User: The target is a small CPxCG-related zinc finger protein from Bacillota: MMAKCVRCGCEFDVSSARRSIGRSYGAGTYDDYYPNGDVCASCATMEVSADVGTGEEIMELMGDSWDDD

The starting antibody Fv is: VH: EVQLQESGPSLVKPSQTLSLTCSVTGDSVKKGYWNWIRKFPGNKLEYMGYIHSDGNTYYNPSLESRISITRDTSKNQYYLQLNSVTTEDTATYFCARLYLIAPSSYWGQGTTLTVSS VL: QAVVTQESALTTSPGETVTLTCRSSTGAVTDIYFANWVQEKPDHLFTGLIGGALRRHPGVPARFSGSLIGDKAALTITGAQTEDEAIYFCALWHNNLWVFGGGTKLTVL

Co-folded model of the target and the binder:
């Protein structure tokens, strides 16, 4: 499904962005940040990495930090 | 547990450069993003900017000509410089670790800086 | 540049429910603005309460809750206590920067 990114205005495939962020930061991460699916993978990476750090190994360290009671 | 503490001078003369240090324990300044915020007399907060884990900086446009945020990862510290200060820069300065959606927010105690002749 | 607006002052009584609001000059406050709420008590003691509009910080009393209501972010205190007397700031994420509101002085009498 194609959408327009509310951050940069680019067109992008929502399923591809969700999959990319899920691969880097864990399943469900994209939807936790963007429940309306309106931010592209590039902009999402910048924002998610600011919260949980950078790189794929940081995702492994931060997995439990998303357990929001 | 992340803890932050500001240090630096309490008085600076107009036209000088303000330099502050934030010392961080409980997490590494290599990760995430690390912020400076100031509170003016009259209780207005101004977000000043941050340094990202990749080393890039993002500044409030109102300050961009005068501000610099840097870090020293070996000391686990990050720094604020504000050039050419005036009395309007008198404020309490805070370093903070803020998050977009994570349910956390860590603030230093603040350090009050007065710009006066 | 975005302006974030909060009530300047509110008064409540112990046991009452009070709601503070946070609006943006650019339009409706949605989930992509990542509304954050912080409490300031004397002497510059800042405590994070809510992140991502809805997510209460561990250790924050359950009487504090965050929500998106209509076009605004909201902080609700259900059963206010005298120690809740403080200044409450919201912050919204705009263009890779936080923008703070002017703060709401809550008085509990």
């Amino acid at each position: 499904m194609m959408a327009k990114c509310v951050r940069c205005g680019c067109e992008f495939d929502v399923s591809s962005a969700r999959r990319s962020i899920g691969r880097s930061y864990g399943a469900g991460t994209y939807d936790d940040y963007y429940p309306n699916g309106d931010v592209c993978a590039s902009c999402a990476t910048m924002e998610v990495s600011a919260d949980v750090g950078t790189g794929e190994e940081i995702m492994e360290l931060m997995g439990d930090s998303w357990d929001d009671d | 547990e992340v803890q932050l503490q500001e240090s630096g001078p309490s008085l600076v003369k107009p036209s000088q450069t303000l330099s502050l240090t934030c010392s961080v324990t409980g997490d590494s300044v290599k990760k995430g993003y690390w912020n400076w915020i100031r509170k003016f007399p009259g209780n207005k907060l101004e977000y000043m900017g941050y340094i990202h884990s990749d080393g890039n900086t993002y500044y409030n446009p109102s300050l961009e000509s005068r501000i610099s945020i840097t870090r020293d990862t070996s000391k686990n510290q990050y720094y604020l410089q504000l050039n050419s200060v005036t009395t309007e820069d008198t404020a309490t300065y805070f370093c903070a670790r803020l998050y977009l959606i994570a349910p956390s927010s860590y603030w230093g105690q603040g350090t009050t800086l007065t710009v006066s002749s | 540049q975005a302006v974030v607006t909060q009530e300047s002052a509110l008064t409540t009584s112990p046991g009452e429910t009070v709601t503070l609001t946070c609006r943006s000059s650019t339009g409706a406050v949605t989930d992509i603005y990542f509304a954050n709420w912080v409490q300031e008590k004397p002497d510059h003691l800042f405590t994070g309460l809510i992140g991502g509009a809805l997510r209460r910080h561990p250790g924050v009393p359950a009487r504090f809750s965050g929500s998106l209501i209509g076009d605004k972010a909201a902080l609700t205190i259900t059963g206010a206590q005298t120690e809740d007397e403080a200044i409450y700031f919201c912050a919204l994420w705009h263009n890779n920067l936080w923008v703070f509101g002017g703060g709401t002085k809550l008085t509990v009498l």

How does it sit?

Advisor: All structures and outcomes here are computed, with no experimental confirmation. Numbering is sequential along each chain; H: and L: mark the antibody's heavy and light chains, and unprefixed residues are the target's.

CDR-H3 lies against helical residues D32, Y33, E47 and D51, with backbone hydrogen bonds to D51. H:Y33 and H:H52 meet A50, while H:Y58 and L:N96 meet M46. L:W93 hydrogen-bonds to E47, and CDR-L1 reaches V6, R7 and Y33 through P35.

User: H:Y50 in CDR-H2 grazes M46. Which direction does predicted affinity move with H:Y50R?

Advisor: Sharply downward, and the complex can no longer be placed reliably. A charged side chain probably suits the greasy methionine less than a ring does. The starting design remains the incumbent, the best so far.

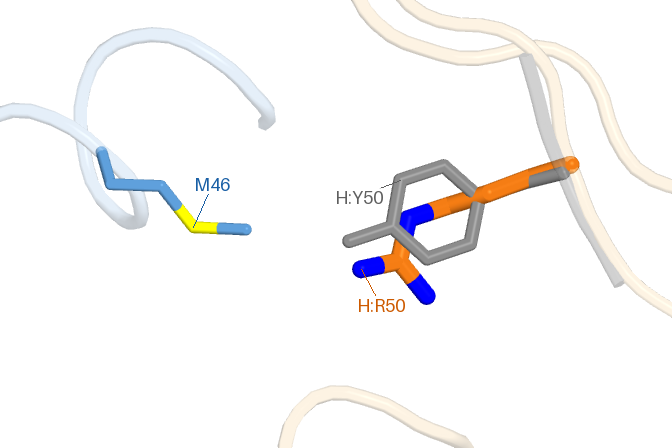
H:Y50R overlaid on the earlier pose near M46, with the old side chain gray, the new orange and target residues blue. Only one of the repeated predictions is pictured each time, with dashes for its possible hydrogen bonds; the text counts only contacts that most of the models share.

User: H:Y99 rests against D51, and L:F34 against Y33 and Y34. If we swap in H:Y99S with L:F34I, does the modelled hold change?

Advisor: Yes, it is predicted to loosen greatly, leaving no dependable pose. Losing aromatic surface is the likely cost, though either substitution could be responsible. Neither is kept.

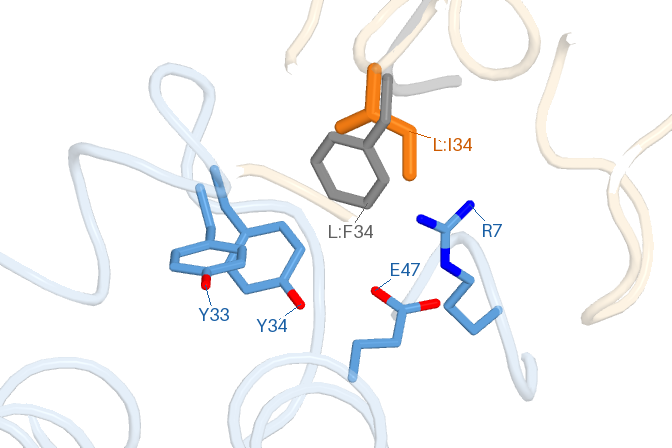
L:F34I overlaid on the earlier pose beside R7, Y33, Y34 and E47.

User: H:I101 contacts D32, Y33 and W66, with a backbone bond to D51; L:N96 contacts M46. Which direction does binding move with H:I101R plus L:N96I?

Advisor: Upward in the prediction, making this the incumbent. H:R101 leaves W66, keeps the other contacts and hydrogen-bonds to D32's backbone. L:I96 lies against M46, and H:Y33 gains contact with E47. The added bond or the greasier partner for methionine could explain the gain.

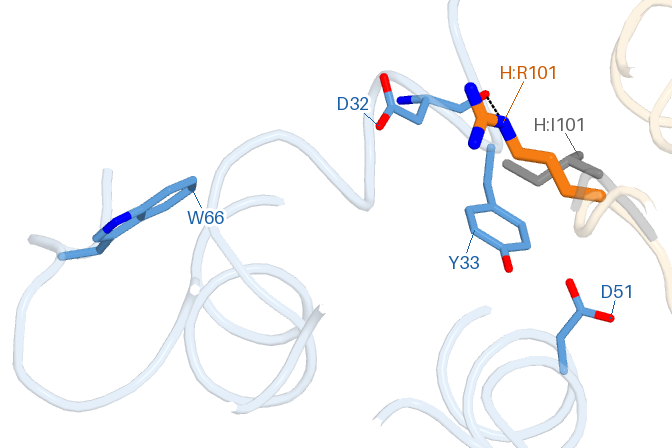
H:I101R with D32, Y33, D51 and W66.

User: I'm deciding whether to order H:K31S, at a CDR-H1 position without steady target contact. Is it expected to bind better or worse than the incumbent?

Advisor: Neither; predicted binding is about the same, so the incumbent stays. Serine only brushes G53 and T54, and the lysine seems dispensable.

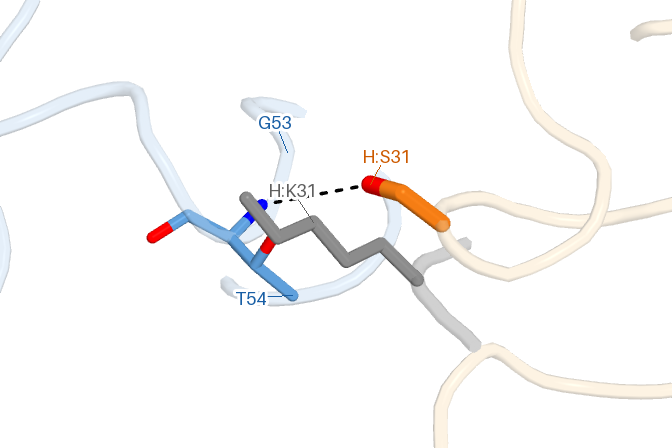
H:K31S with G53 and T54.

User: H:R97 in CDR-H3 now only skims A50 and D51. Does H:R97E do anything to binding at all?

Advisor: Yes, it strengthens predicted binding and joins the incumbent. Glutamate makes no lasting target contact, but H:A102 gains a backbone hydrogen bond to D51. The benefit may be indirect, with the loop settling better once arginine is gone.

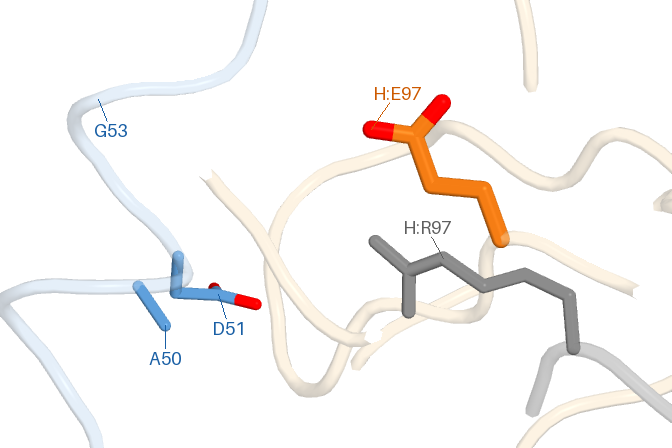
H:R97E with A50, D51 and G53.

User: L:D31 sits against P35. Which direction does affinity move with L:D31E?

Advisor: Nowhere; computed affinity stays put, as does the incumbent. Glutamate still meets P35, and L:I32 adds contacts with Y34 and D38. Either acid apparently serves.

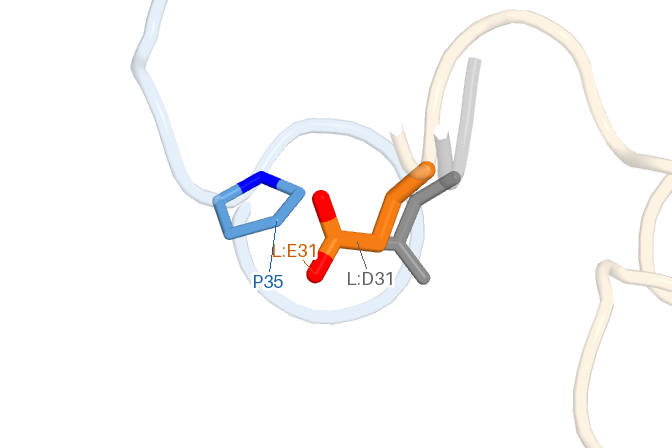
L:D31E with P35.

User: H:Y58 leans on M46, while H:Y106 in CDR-H3 has no steady target partner. With H:Y58L and H:Y106G swapped in, does the binder hold on differently?

Advisor: Yes, its predicted hold is far weaker, so both are dropped. Neither new residue engages the target, and D51 loses packing from H:Y33 while gaining it from H:A102. Leucine may fall short of M46, or glycine may loosen the loop.

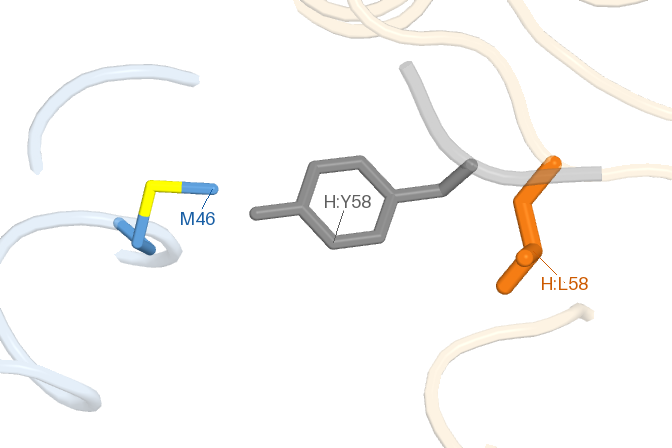
H:Y58L with M46.

User: H:D27 in CDR-H1 lacks steady contact; H:L100 touches E47 and D51 and bonds to D51 through its backbone. Which direction does binding move with H:D27P plus H:L100I?

Advisor: Downward in the model, and the incumbent stands. Proline stays off the target, while isoleucine keeps those contacts and adds Y33. The contacts don't explain the loss.

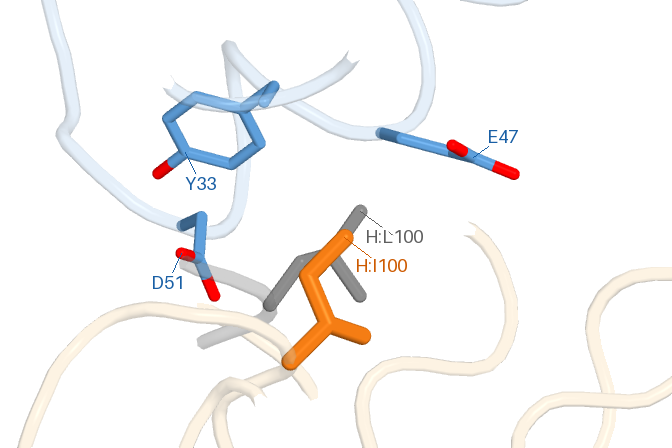
H:L100I with Y33, E47 and D51.

User: I'm considering ordering H:K31Y, replacing that unengaged lysine. Does it bind better or worse than the incumbent?

Advisor: Far worse by prediction, so lysine stays. Tyrosine merely grazes G53 and E57. Since serine is tolerated, bulk may be the problem, though such light contacts hardly account for the drop.

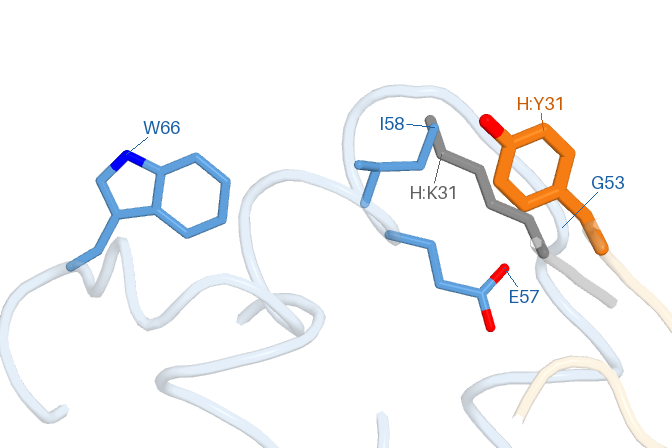
H:K31Y with G53, E57, I58 and W66.

User: H:Y106 has no stable target contact. Does H:Y106N alone do anything to binding?

Advisor: Not really; it is predicted to be neutral and isn't adopted. Asparagine also stays off the target. This points toward H:Y58L in the earlier paired step, although glycine could carry its own cost.

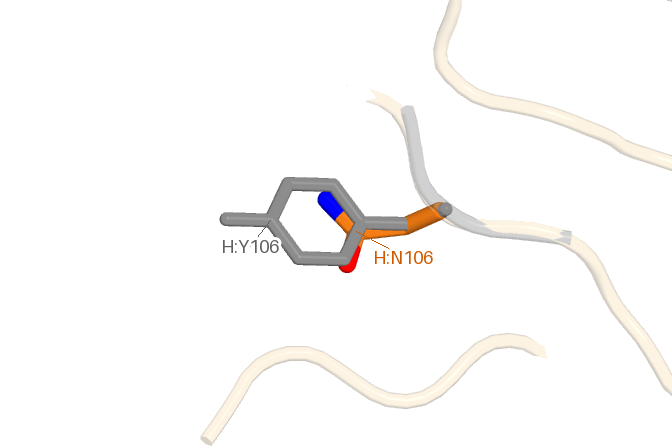
H:Y106N, with the old binder overlaid on the new pose and no target residue close enough to draw.

User: L:I96 in CDR-L3 lies against M46. Which direction does affinity move with L:I96R?

Advisor: Steeply downward in the prediction, so isoleucine stays. Arginine only skims C43 and M46, suggesting that this patch prefers compact nonpolar packing to a long, charged side chain.

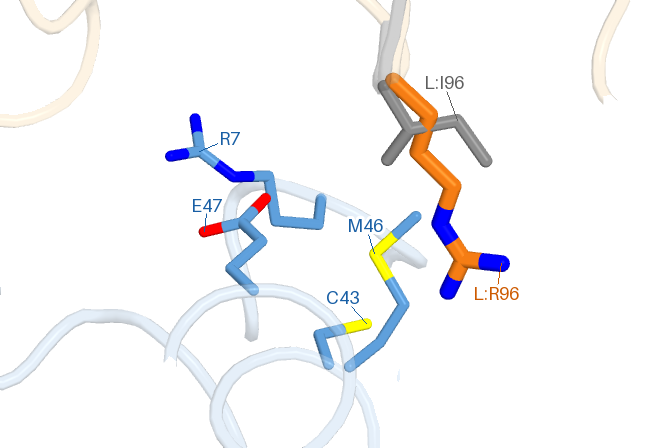
L:I96R with R7, C43, M46 and E47.

User: H:R101 contacts D32 and Y33 and hydrogen-bonds to D32 and D51; L:I96 meets M46. If we swap in H:R101H and L:I96N, does the hold change?

Advisor: Yes, much of the modelled hold is lost, and neither is kept. Histidine preserves arginine's contacts, and L:R55 gains a salt bridge to D32. But L:N96 only brushes E47, while H:Y50 loses its packing against M46 and L:W93 against E47. That hints at position 96, without isolating it.

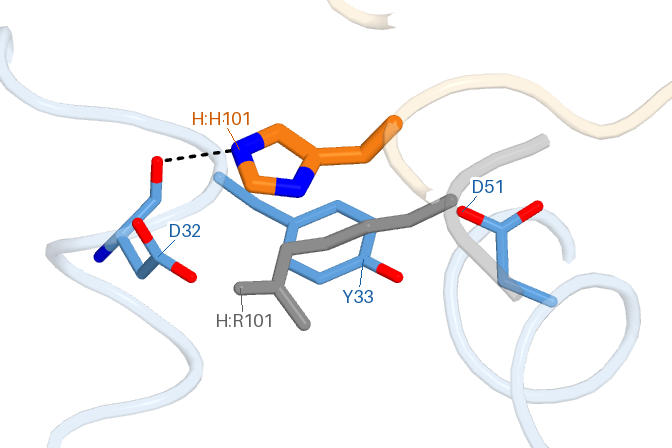
H:R101H with D32, Y33 and D51.

User: H:Y58 contacts M46; L:I32 touches V6 and makes a backbone bond to R7. Which direction does binding move with H:Y58L plus L:I32Q?

Advisor: Far downward, as computed, with no trustworthy pose, so the incumbent remains. Both substitutions may remove useful nonpolar packing, and their effects can't be separated.

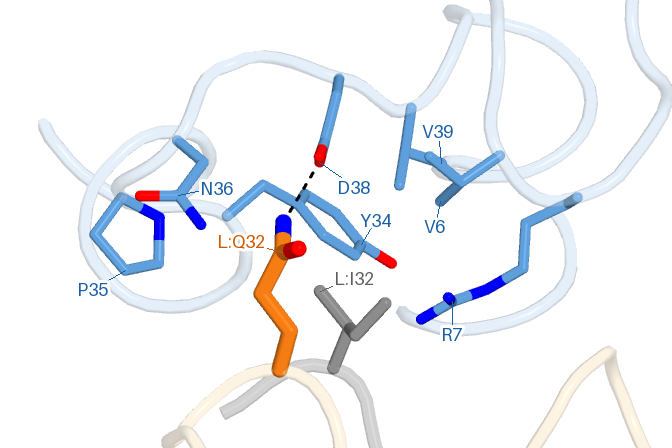
L:I32Q with V6, R7, Y34, P35 and nearby target residues.

User: H:L100 sits against E47 and D51, while H:Y106 is unengaged. If I order H:L100N with H:Y106F, should I expect better or worse binding?

Advisor: Much worse predicted binding, without a reliable placement, so neither carries forward. Position 106 tolerates asparagine, which makes the mild change to phenylalanine a less likely cause than losing leucine's nonpolar bulk.

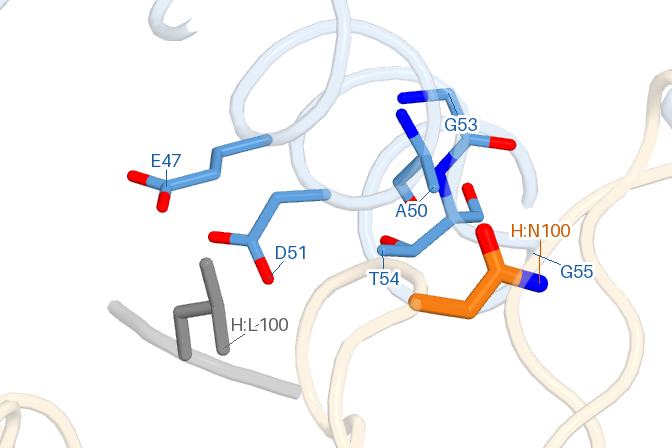
H:L100N overlaid on the earlier pose near E47, A50, D51 and T54.

User: Starting from the unengaged H:D27 and that same leucine on E47 and D51, does H:D27Q plus H:L100K do anything to binding?

Advisor: Yes, it greatly weakens predicted binding and leaves the pose uncertain. The incumbent stays. Lysine might seem suited to acidic neighbours, but leucine's shape may matter more here. H:D27Q could also contribute.

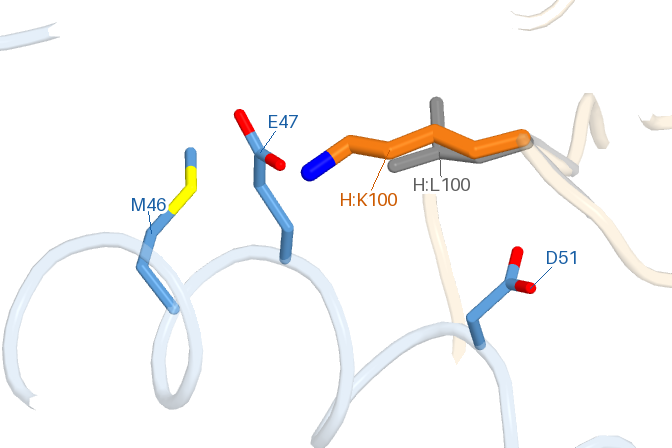
H:L100K overlaid on the earlier pose near M46, E47 and D51.

User: Which design comes out best overall?

Advisor: The one carrying H:R97E, H:I101R and L:N96I, which has a confidently modelled interface and far better predicted binding than the start: VH: EVQLQESGPSLVKPSQTLSLTCSVTGDSVKKGYWNWIRKFPGNKLEYMGYIHSDGNTYYNPSLESRISITRDTSKNQYYLQLNSVTTEDTATYFCAELYLRAPSSYWGQGTTLTVSS VL: QAVVTQESALTTSPGETVTLTCRSSTGAVTDIYFANWVQEKPDHLFTGLIGGALRRHPGVPARFSGSLIGDKAALTITGAQTEDEAIYFCALWHNILWVFGGGTKLTVL

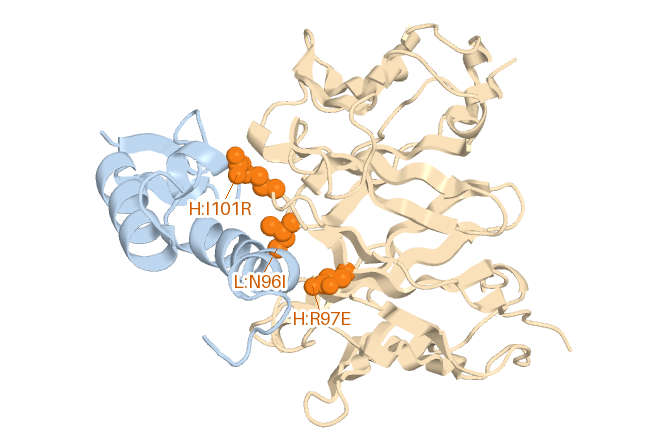
The final complex, with the target pale blue, the binder pale orange and side chains changed from the start as orange spheres.

User: What does this target want from a binder?

Advisor: The predictions favor aromatic and nonpolar side chains around M46, supplied by H:Y50, H:H52, H:Y58 and L:I96. H:Y33 and L:W93 hydrogen-bond with E47, while L:F34 covers Y33 and Y34 and L:I32 meets V6.

They also favor a CDR-H3 whose backbone bonds to D51 from H:L100 through H:A102, with H:Y99 alongside. Glutamate is preferred over arginine at heavy position 97, apparently indirectly. H:R101 reaches D32's backbone, though its benefit is never isolated.

They argue against arginine beside M46 and tyrosine in place of H:K31. Paired steps also caution against replacing H:L100 or trimming the interface's aromatic rings. Extra contacts alone do not guarantee better predicted binding.